The target is the YqaJ viral recombinase domain-containing protein from Haemaphysalis longicornis.

Target sequence: MHGLLEIKCPYSQKGKSVSQIAEPFYMVKDHQGIFKLDRSHDYYFQVLGQMALAGLSWTDFAVFSDQFMIVERIRFCEQDWAVERPKLDNFFFSVLLPYLAKKCDKRGNAEFASQEKHTLCCKFTLQAQRCQIGT

Starting minibinder sequence: GESEEEKLLRRAALIYLPIIEYKIGGITISPKGIKVIIPEDATDKEIAEIIVEVFKELKKLGLYNPKEWFDVSNVDISKLEIVSSRN

This is the structural model for those sequences.
């Protein structure tokens, strides 16, 4: 049986031991002192969505640095995905798809979408260029 | 204040665009990102070894971005403190 490995290599923790981890950080200790990915952080929703798209039930979320590795096995939560998926679908069909359709028509007789929608889609392109291992 | 649309844009970009596939016994890399598939019984040491190997392959293929990624390809795993909560 297989799952995903998500790799983060944060510059902010370079040269540090586990006891020296700089806060704020997306790995937080629970009441037992065990590191867990903050379930409100975008990286949780990243692995949630990646598991849903891959049809896999868990991700090992690994924070890797020069002195340490912290890893948590995060299991797919259908309840969390049921809340998140409609938001992503609505965003895609309301914002991204109209923008991409307009951009494909732009060379002939395109009319600009609203400035707000255009700005948001440009931000999406820039954000995609910044999505990398280890932030 | 960050808007809901900005949050969803960031999440969509994290989910859909950066996918590079890596499997034990081989690496599949696409221009959309890194996707690493591992067996359930992989040990913590094997995971650390896979991470170093992935970074070495990214550098070899010219896909490594030194401005954004802390380069861990030379980390000595025998000296690594591993903190694991895998069930």
């Amino acid at each position: 049986m297989h799952g995903l490995l998500e790799i983060k290599c944060p510059y902010s923790q370079k040269g540090k031991s586990v006891s020296q981890i700089a806060e704020p950080f997306y790995m937080v200790k629970d009441h037992q002192g065990i590191f867990k990915l903050d379930r409100s952080h975008d990286y949780y929703f990243q692995v949630l969505g990646q598991m849903a798209l891959a049809g896999l039930s868990w991700t090992d979320f690994a924070v890797f640095s020069d002195q340490f590795m912290i890893v948590e096995r995060i299991r797919f939560c259908e309840q969390d995905w049921a809340v998140e998926r409609p938001k992503l679908d609505n965003f895609f069909f309301s914002v991204l798809l109209p923008y991409l359709a307009k951009k494909c028509d732009k060379r002939g007789n395109a009319e600009f979408a609203s400035q707000e929608k255009h700005t948001l889609c440009c931000k999406f392109t820039l954000q995609a260029q910044r999505c990398q291992i280890g932030t | 204040g960050e808007s809901e649309e900005e949050k969803l844009l960031r999440r969509a970009a994290l989910i859909y665009l950066p996918i590079i596939e890596y499997k034990i016994g081989g690496i599949t890399i696409s221009p959309k990102g890194i996707k690493v598939i591992i067996p359930e019984d992989a040990t913590d040491k094997e995971i650390a070894e896979i991470i170093v190997e992935v970074f070495k392959e990214l550098k070899k293929l010219g896909l490594y971005n030194p401005k954004e990624w802390f380069d861990v390809s030379n980390v000595d795993i025998s000296k690594l403190e591993i903190v694991s909560s895998r069930n």

All structures and outcomes here are computed predictions, unverified by measurement.

## Mutant 1

Problem: Is replacing the binder's Ser84 with arginine (Ser84Arg) predicted to leave affinity intact?

Solution: Yes, predicted affinity is about the same. On strand 4, serine only grazes target Val71. Arginine rests against it and forms a salt bridge with target Asp60, but also approaches the positive target Arg73. Attraction and repulsion may cancel. The starting design remains the best design so far.

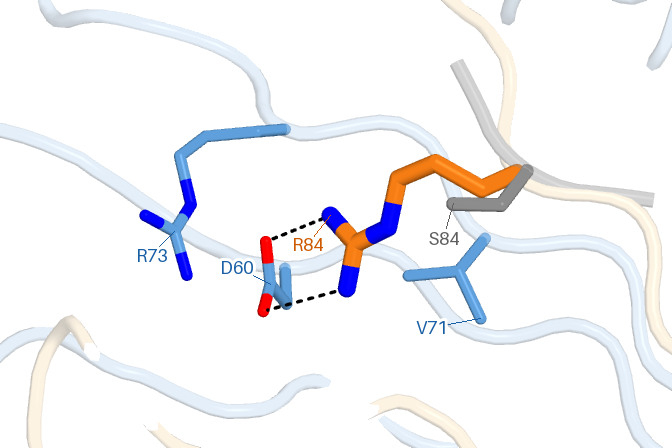
Ser84Arg near target Asp60, Val71 and Arg73, with the old side chain gray, the new one orange and target residues blue. Dashes in these pictures mark polar contacts in a single prediction; the text counts only contacts that most of the models share.

## Mutant 2

Problem: Is Phe70Ile expected to increase affinity?

Solution: No, little change is expected. In this binder loop, phenylalanine lies against target Cys9, Tyr11, Lys14, Ser65 and Asp66. Isoleucine loses Asp66 but gains target Pro10 and a backbone hydrogen bond with Cys9, so an aromatic ring seems dispensable. The replacement is not kept.

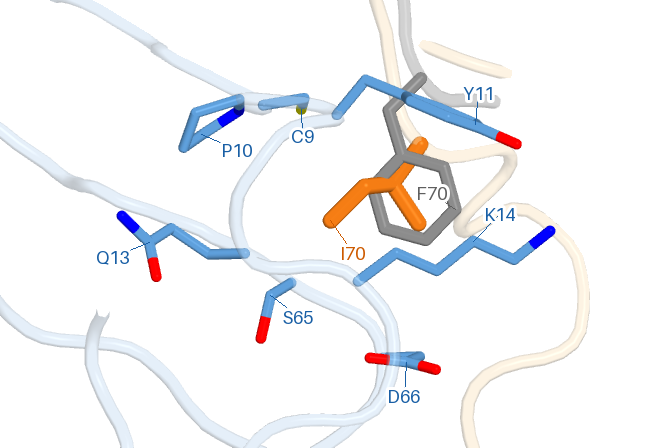
Phe70Ile among target Cys9, Pro10, Tyr11, Lys14, Ser65 and Asp66.

## Mutant 3

Problem: In short, what is the expected effect of Val83Leu on binding?

Solution: Essentially none is expected. Both residues touch target Val18 and join strand 4 to target Met69 and Val71 through backbone hydrogen bonds. The longer leucine also reaches target Phe35, to no evident benefit. Valine stays.

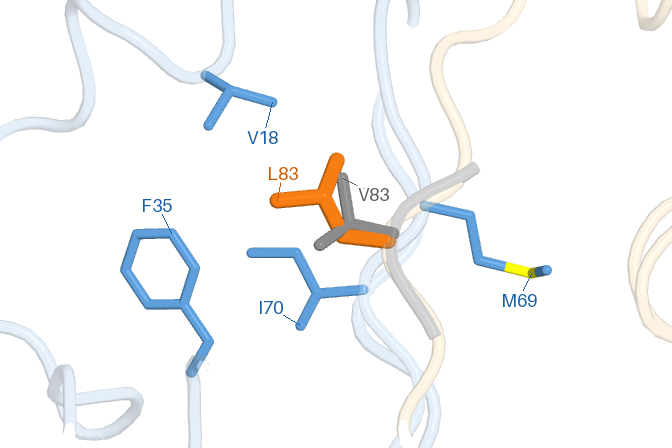
Val83Leu beside target Val18, Phe35 and Met69.

## Mutant 4

Problem: Is Ile15Thr/Leu58Met/Glu68Ser/Ser85Glu predicted to bind worse than the best design so far?

Solution: No, they are comparable in the model. On helix 1, Thr15 loses isoleucine's contacts with target Gln46 and Gly49. On strand 4, Glu85 keeps the backbone bond to target Val71, adds one to target Arg73 and touches target Ile34. Binder positions 58 and 68 have little target contact either way. Gains may offset losses, and nothing is carried forward.

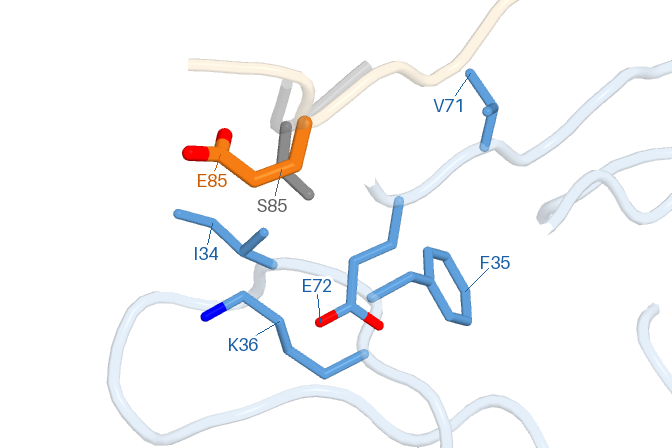
Ser85Glu near target Ile34 and Val71.

## Mutant 5

Problem: How would you characterise the predicted impact of Ile34Tyr on the bound state?

Solution: It is essentially unaltered. Neither residue makes lasting target contact from this strand 3 position, so the ring apparently adds nothing. Binder Glu5 loses its salt bridge with target Lys117 without evident cost. Isoleucine stays.

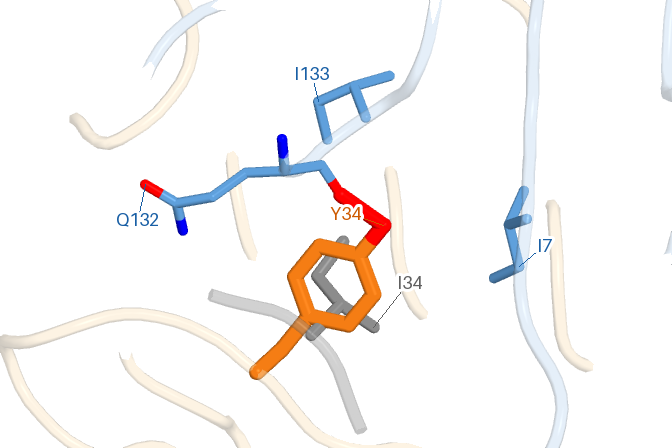
Ile34Tyr with target Ile7, Gln132 and Ile133.

## Mutant 6

Problem: Does Val36Lys leave predicted affinity intact?

Solution: Predicted affinity actually increases. Lysine keeps strand 3's backbone pairing with target Leu5 but loses valine's side-chain contact with it. Nearby, binder Pro31 and Lys32 gain backbone hydrogen bonds to target Gln46 and Lys8. The adjoining loop may sit better, though lysine's own contacts do not explain the gain. This mutant becomes the best design so far.

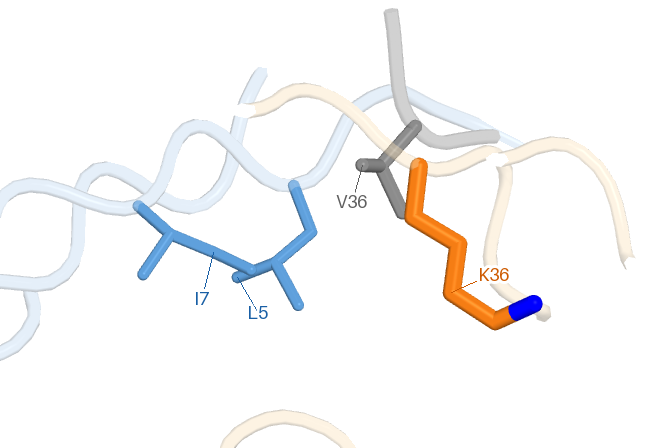
Val36Lys beside target Leu5 and Ile7.

## Mutant 7

Problem: Is Arg11His/Lys35Phe/Phe70Lys/Ile82Leu expected to increase affinity?

Solution: No, little change is expected. On helix 1, His11 trades arginine's salt bridges with target Asp42 and Glu84 for hydrogen bonds. Phe35 adds contact with target Leu4, Lys70 forms a salt bridge with target Asp66, and Leu82 still touches target Met69. The acidic target residues all have polar partners, which may explain the tolerance. None of these replacements is kept.

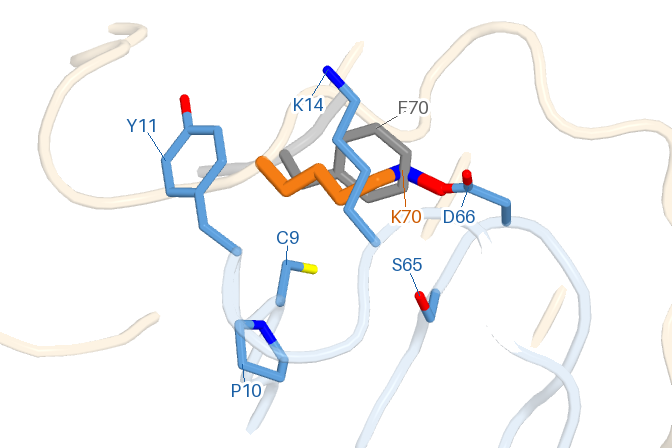
Phe70Lys among target Cys9, Tyr11, Lys14 and Asp66.

## Mutant 8

Problem: Briefly, what should Arg11Gln/Ala12Lys/Ile38Asn/Ala48Ser do to binding?

Solution: It is expected to diminish binding greatly. The binder shifts position. Gln11 loses arginine's salt bridges with target Asp42 and Glu84, while Lys12 pairs with Asp42. Asn38 loses isoleucine's nonpolar contacts with target Leu5 and Trp58, its contact with target Asp60 and its backbone bond with target Gly3. Ser48, on helix 2, loses target Phe64. Weakening charged and hydrophobic anchors together is a plausible cause, but no replacement can be singled out. The mutant is discarded.

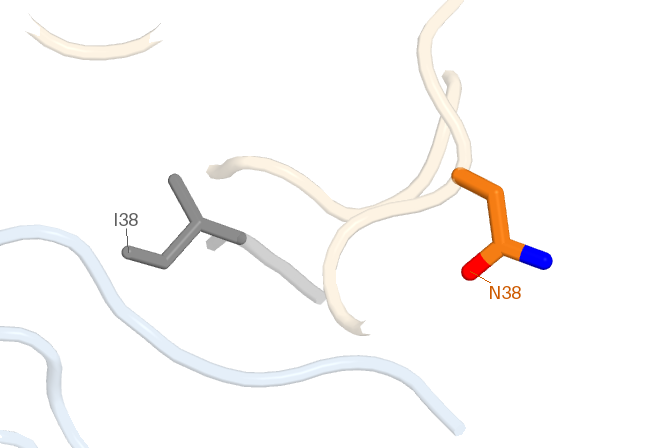
Ile38Asn, with the old binder overlaid on the new pose and no target residue near enough to draw.

## Mutant 9

Problem: Is Lys36Val/Ile37Phe/Glu68Leu/Phe70Val predicted to bind worse than the best design so far?

Solution: Yes, it is worse in the model. Val36 touches target Leu5 again, and the bonds that binder Pro31 and Lys32 gained in mutant 6 disappear. Phe37 leaves target His2 for target Leu4 and Leu56, Leu68 reaches target Thr135, and Val70 keeps most of phenylalanine's contacts. Undoing Val36Lys probably contributes, though the other replacements may too. Lys36 stays, and all four are dropped.

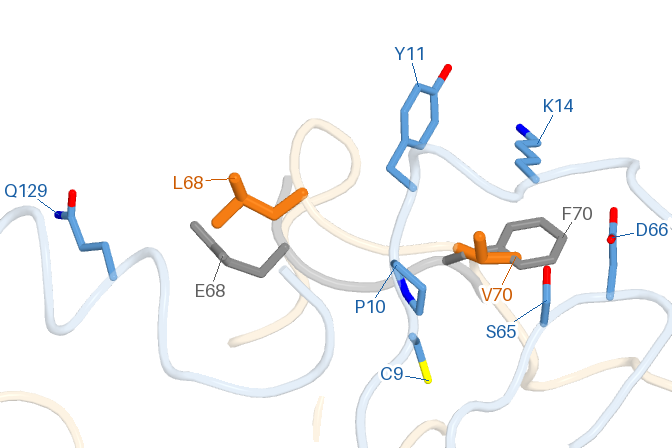
Phe70Val/Glu68Leu with target Cys9, Tyr11, Lys14, Ser65, Asp66 and Gln129.

## Mutant 10

Problem: What is the modelled impact of Leu17Gly on the bound state?

Solution: It is about as stable as before. Just after helix 1, leucine lies against target Lys123, Phe124 and Gln127. Glycine gives up these contacts, suggesting that this patch contributes little. The replacement is not kept.

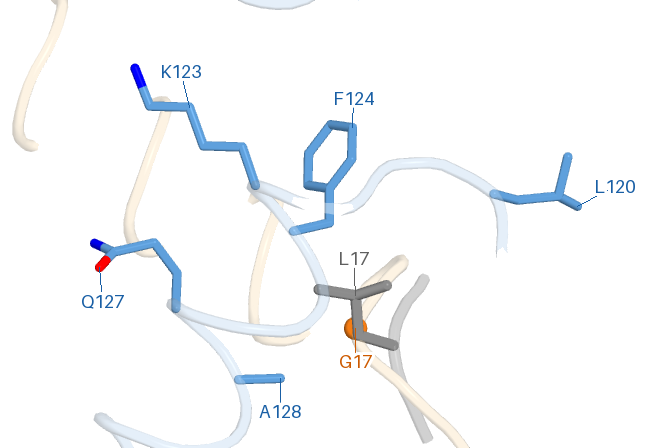
Leu17Gly near target Lys123, Phe124 and Gln127.

## Mutant 11

Problem: Does Glu5Ile/Leu17Lys/Asp44Lys/Phe70Met leave predicted affinity intact?

Solution: Yes, predicted affinity holds. Ile5 exchanges a salt bridge with target Lys117 for hydrophobic contact with target Phe91. Lys17, like glycine, loses leucine's contacts, and binder position 44 stays at the fringe of the interface. Met70 keeps phenylalanine's partners except target Asp66, again suggesting an accommodating site. The best design so far is unchanged.

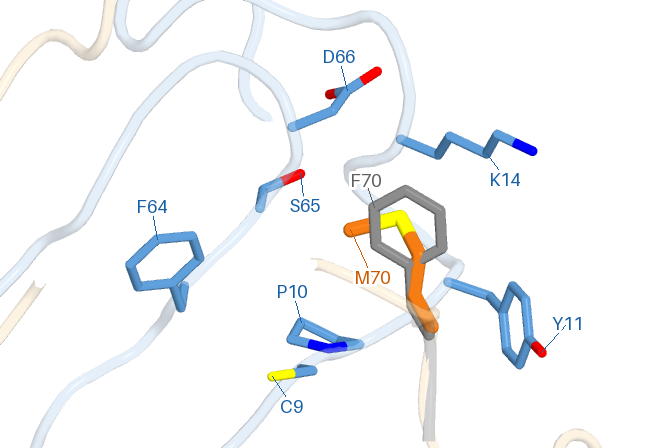
Phe70Met among target Cys9, Tyr11, Lys14 and Ser65.

## Mutant 12

Problem: Is Ile19Leu expected to increase affinity?

Solution: No real change is expected. On strand 1, leucine reaches target Leu53, whereas isoleucine has no lasting target contact. The added hydrophobic contact is apparently too minor to matter. Isoleucine stays.

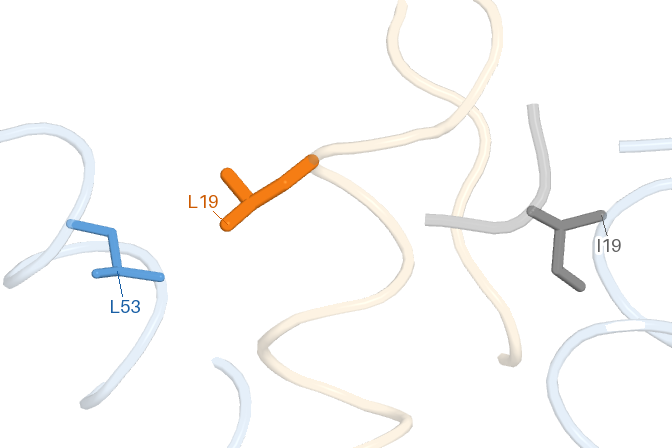
Ile19Leu beside target Leu53, with the old binder overlaid on the new pose.

## Mutant 13

Problem: How is Ile34Val expected to affect binding?

Solution: No appreciable effect is expected. In the best design so far, Ile34 meets target Ile7 through both backbone and side chain. The shorter valine keeps only the backbone bond. Together with the tyrosine result, this suggests that the side chain matters little here. The replacement is dropped.

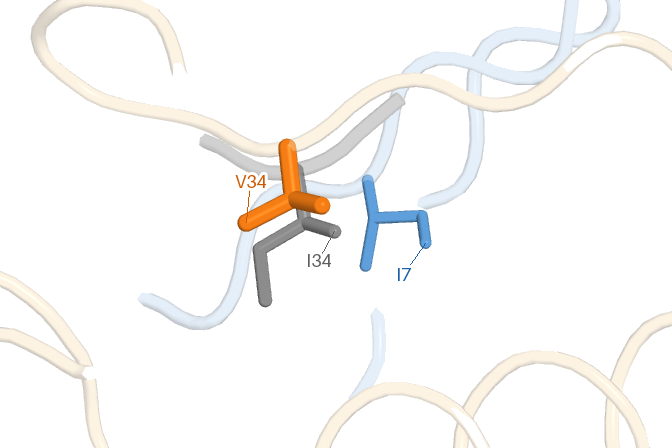
Ile34Val beside target Ile7.

## Mutant 14

Problem: Is Lys35Arg/Glu40Asp/Pro66Glu/Phe70Ile predicted to bind worse than the best design so far?

Solution: No, the predictions are comparable. Arg35 keeps target Gln50 and swaps target Glu6 for Leu4. Asp40 preserves glutamate's contacts with target Met1, Trp58 and Arg73. Binder Glu66 and Trp69 lack the former backbone bonds to target Tyr11, but Ile70 still covers that residue, perhaps enough to hold the loop. Nothing is carried forward.

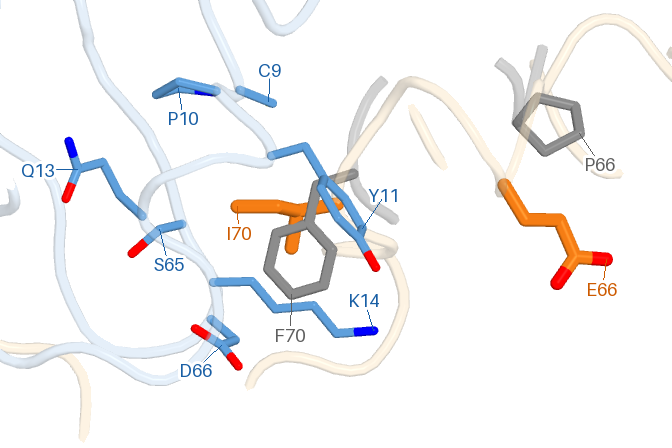
Phe70Ile/Pro66Glu near target Cys9, Pro10, Tyr11, Lys14 and Ser65.

## Mutant 15

Problem: How would you describe the predicted impact of Glu6Asp/Ala13Leu/Lys32Asp/Glu68Tyr on the bound state?

Solution: The bound state is stabilised in the model. In the loop before strand 3, Asp32 loses lysine's contact with target Tyr43 but keeps the backbone bond to target Lys8. It adds a salt bridge with Lys8 and a hydrogen bond to target Gln46, despite approaching the negative target Glu6. Binder positions 6, 13 and 68 make little or no target contact before or after. The charge reversal is thus the likeliest explanation, though it is not tested alone. All four replacements enter the best design so far.

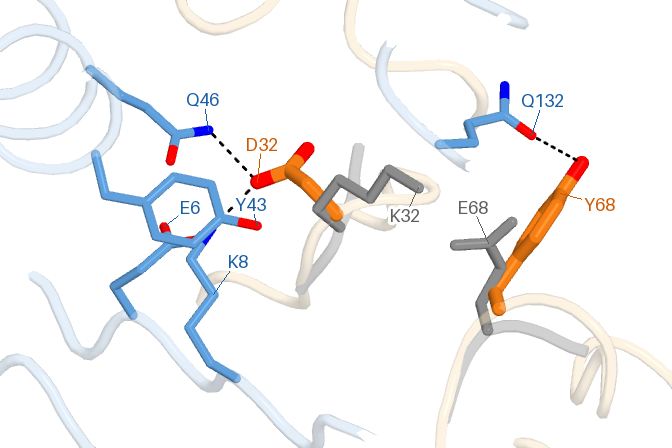
Lys32Asp/Glu68Tyr with target Glu6, Lys8, Tyr43, Gln46 and Gln132.

## Mutant 16

Problem: Does Asp6Ile/Gly33Asp/Lys35Arg/Glu81Lys leave predicted affinity intact?

Solution: No, predicted affinity drops. Asp33 brings negative charge close to target Glu6 and bonds to target Gln46, while binder Asp32 loses its own bond to Gln46. Lys81 keeps its backbone pairing but loses contact with target Val18. Arg35 preserves the salt bridge with target Glu6, and binder position 6 stays clear of the target. Adjacent aspartates may unsettle the loop, but the cause is not isolated. The mutant is discarded.

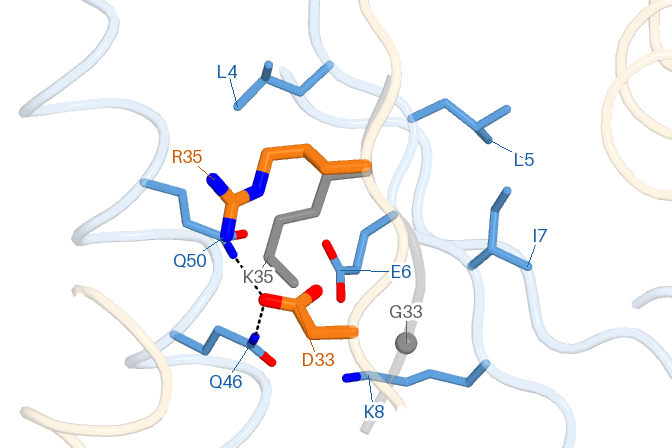
Lys35Arg/Gly33Asp near target Leu4, Glu6, Lys8, Gln46 and Gln50.

## The final design

Mutant 15 is the best overall and is predicted to bind better than the starting design. It carries Glu6Asp/Ala13Leu/Lys32Asp/Val36Lys/Glu68Tyr.

Final sequence: GESEEDKLLRRALLIYLPIIEYKIGGITISPDGIKKIIPEDATDKEIAEIIVEVFKELKKLGLYNPKYWFDVSNVDISKLEIVSSRN

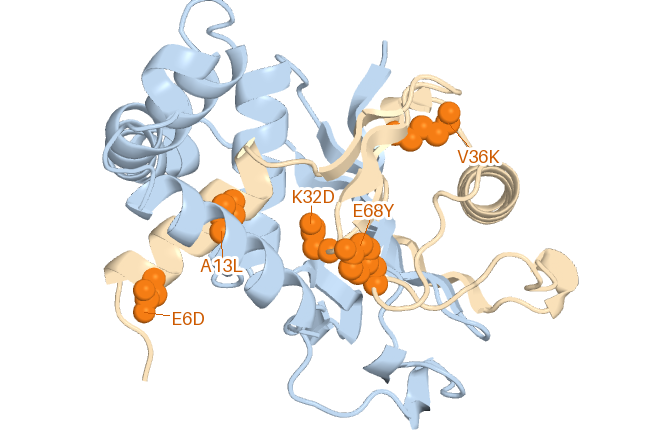
The final complex, with the target pale blue, the binder pale orange and side chains that differ from the start as orange spheres.

## What this target wants

The predictions favor a binder that pairs backbones with two target segments: strand 3 with target Gly3, Leu5 and Ile7, and strand 4 with target Met69 and Val71. Hydrophobic binder residues support this arrangement, with Ile38 against target Leu5 and Trp58, and Ile47, Ala48, Ile51 and Val52 covering target Leu5, Ile7, Phe64 and Met69.

Binder position 11 appears to need a partner for target Asp42 and Glu84, such as arginine or histidine. Lysine is favored over valine at binder position 36, and aspartate probably suits position 32, facing target Lys8. Binder position 70 accepts several sizeable side chains, while 17 and 34 are tolerant.

The predictions argue against putting polar residues at binder positions 38 and 48 while removing Arg11, and against adding an acid at 33 next to Asp32, although both warnings come from combined replacements. Extra hydrophobic contact at positions 19 or 83 brings no predicted gain.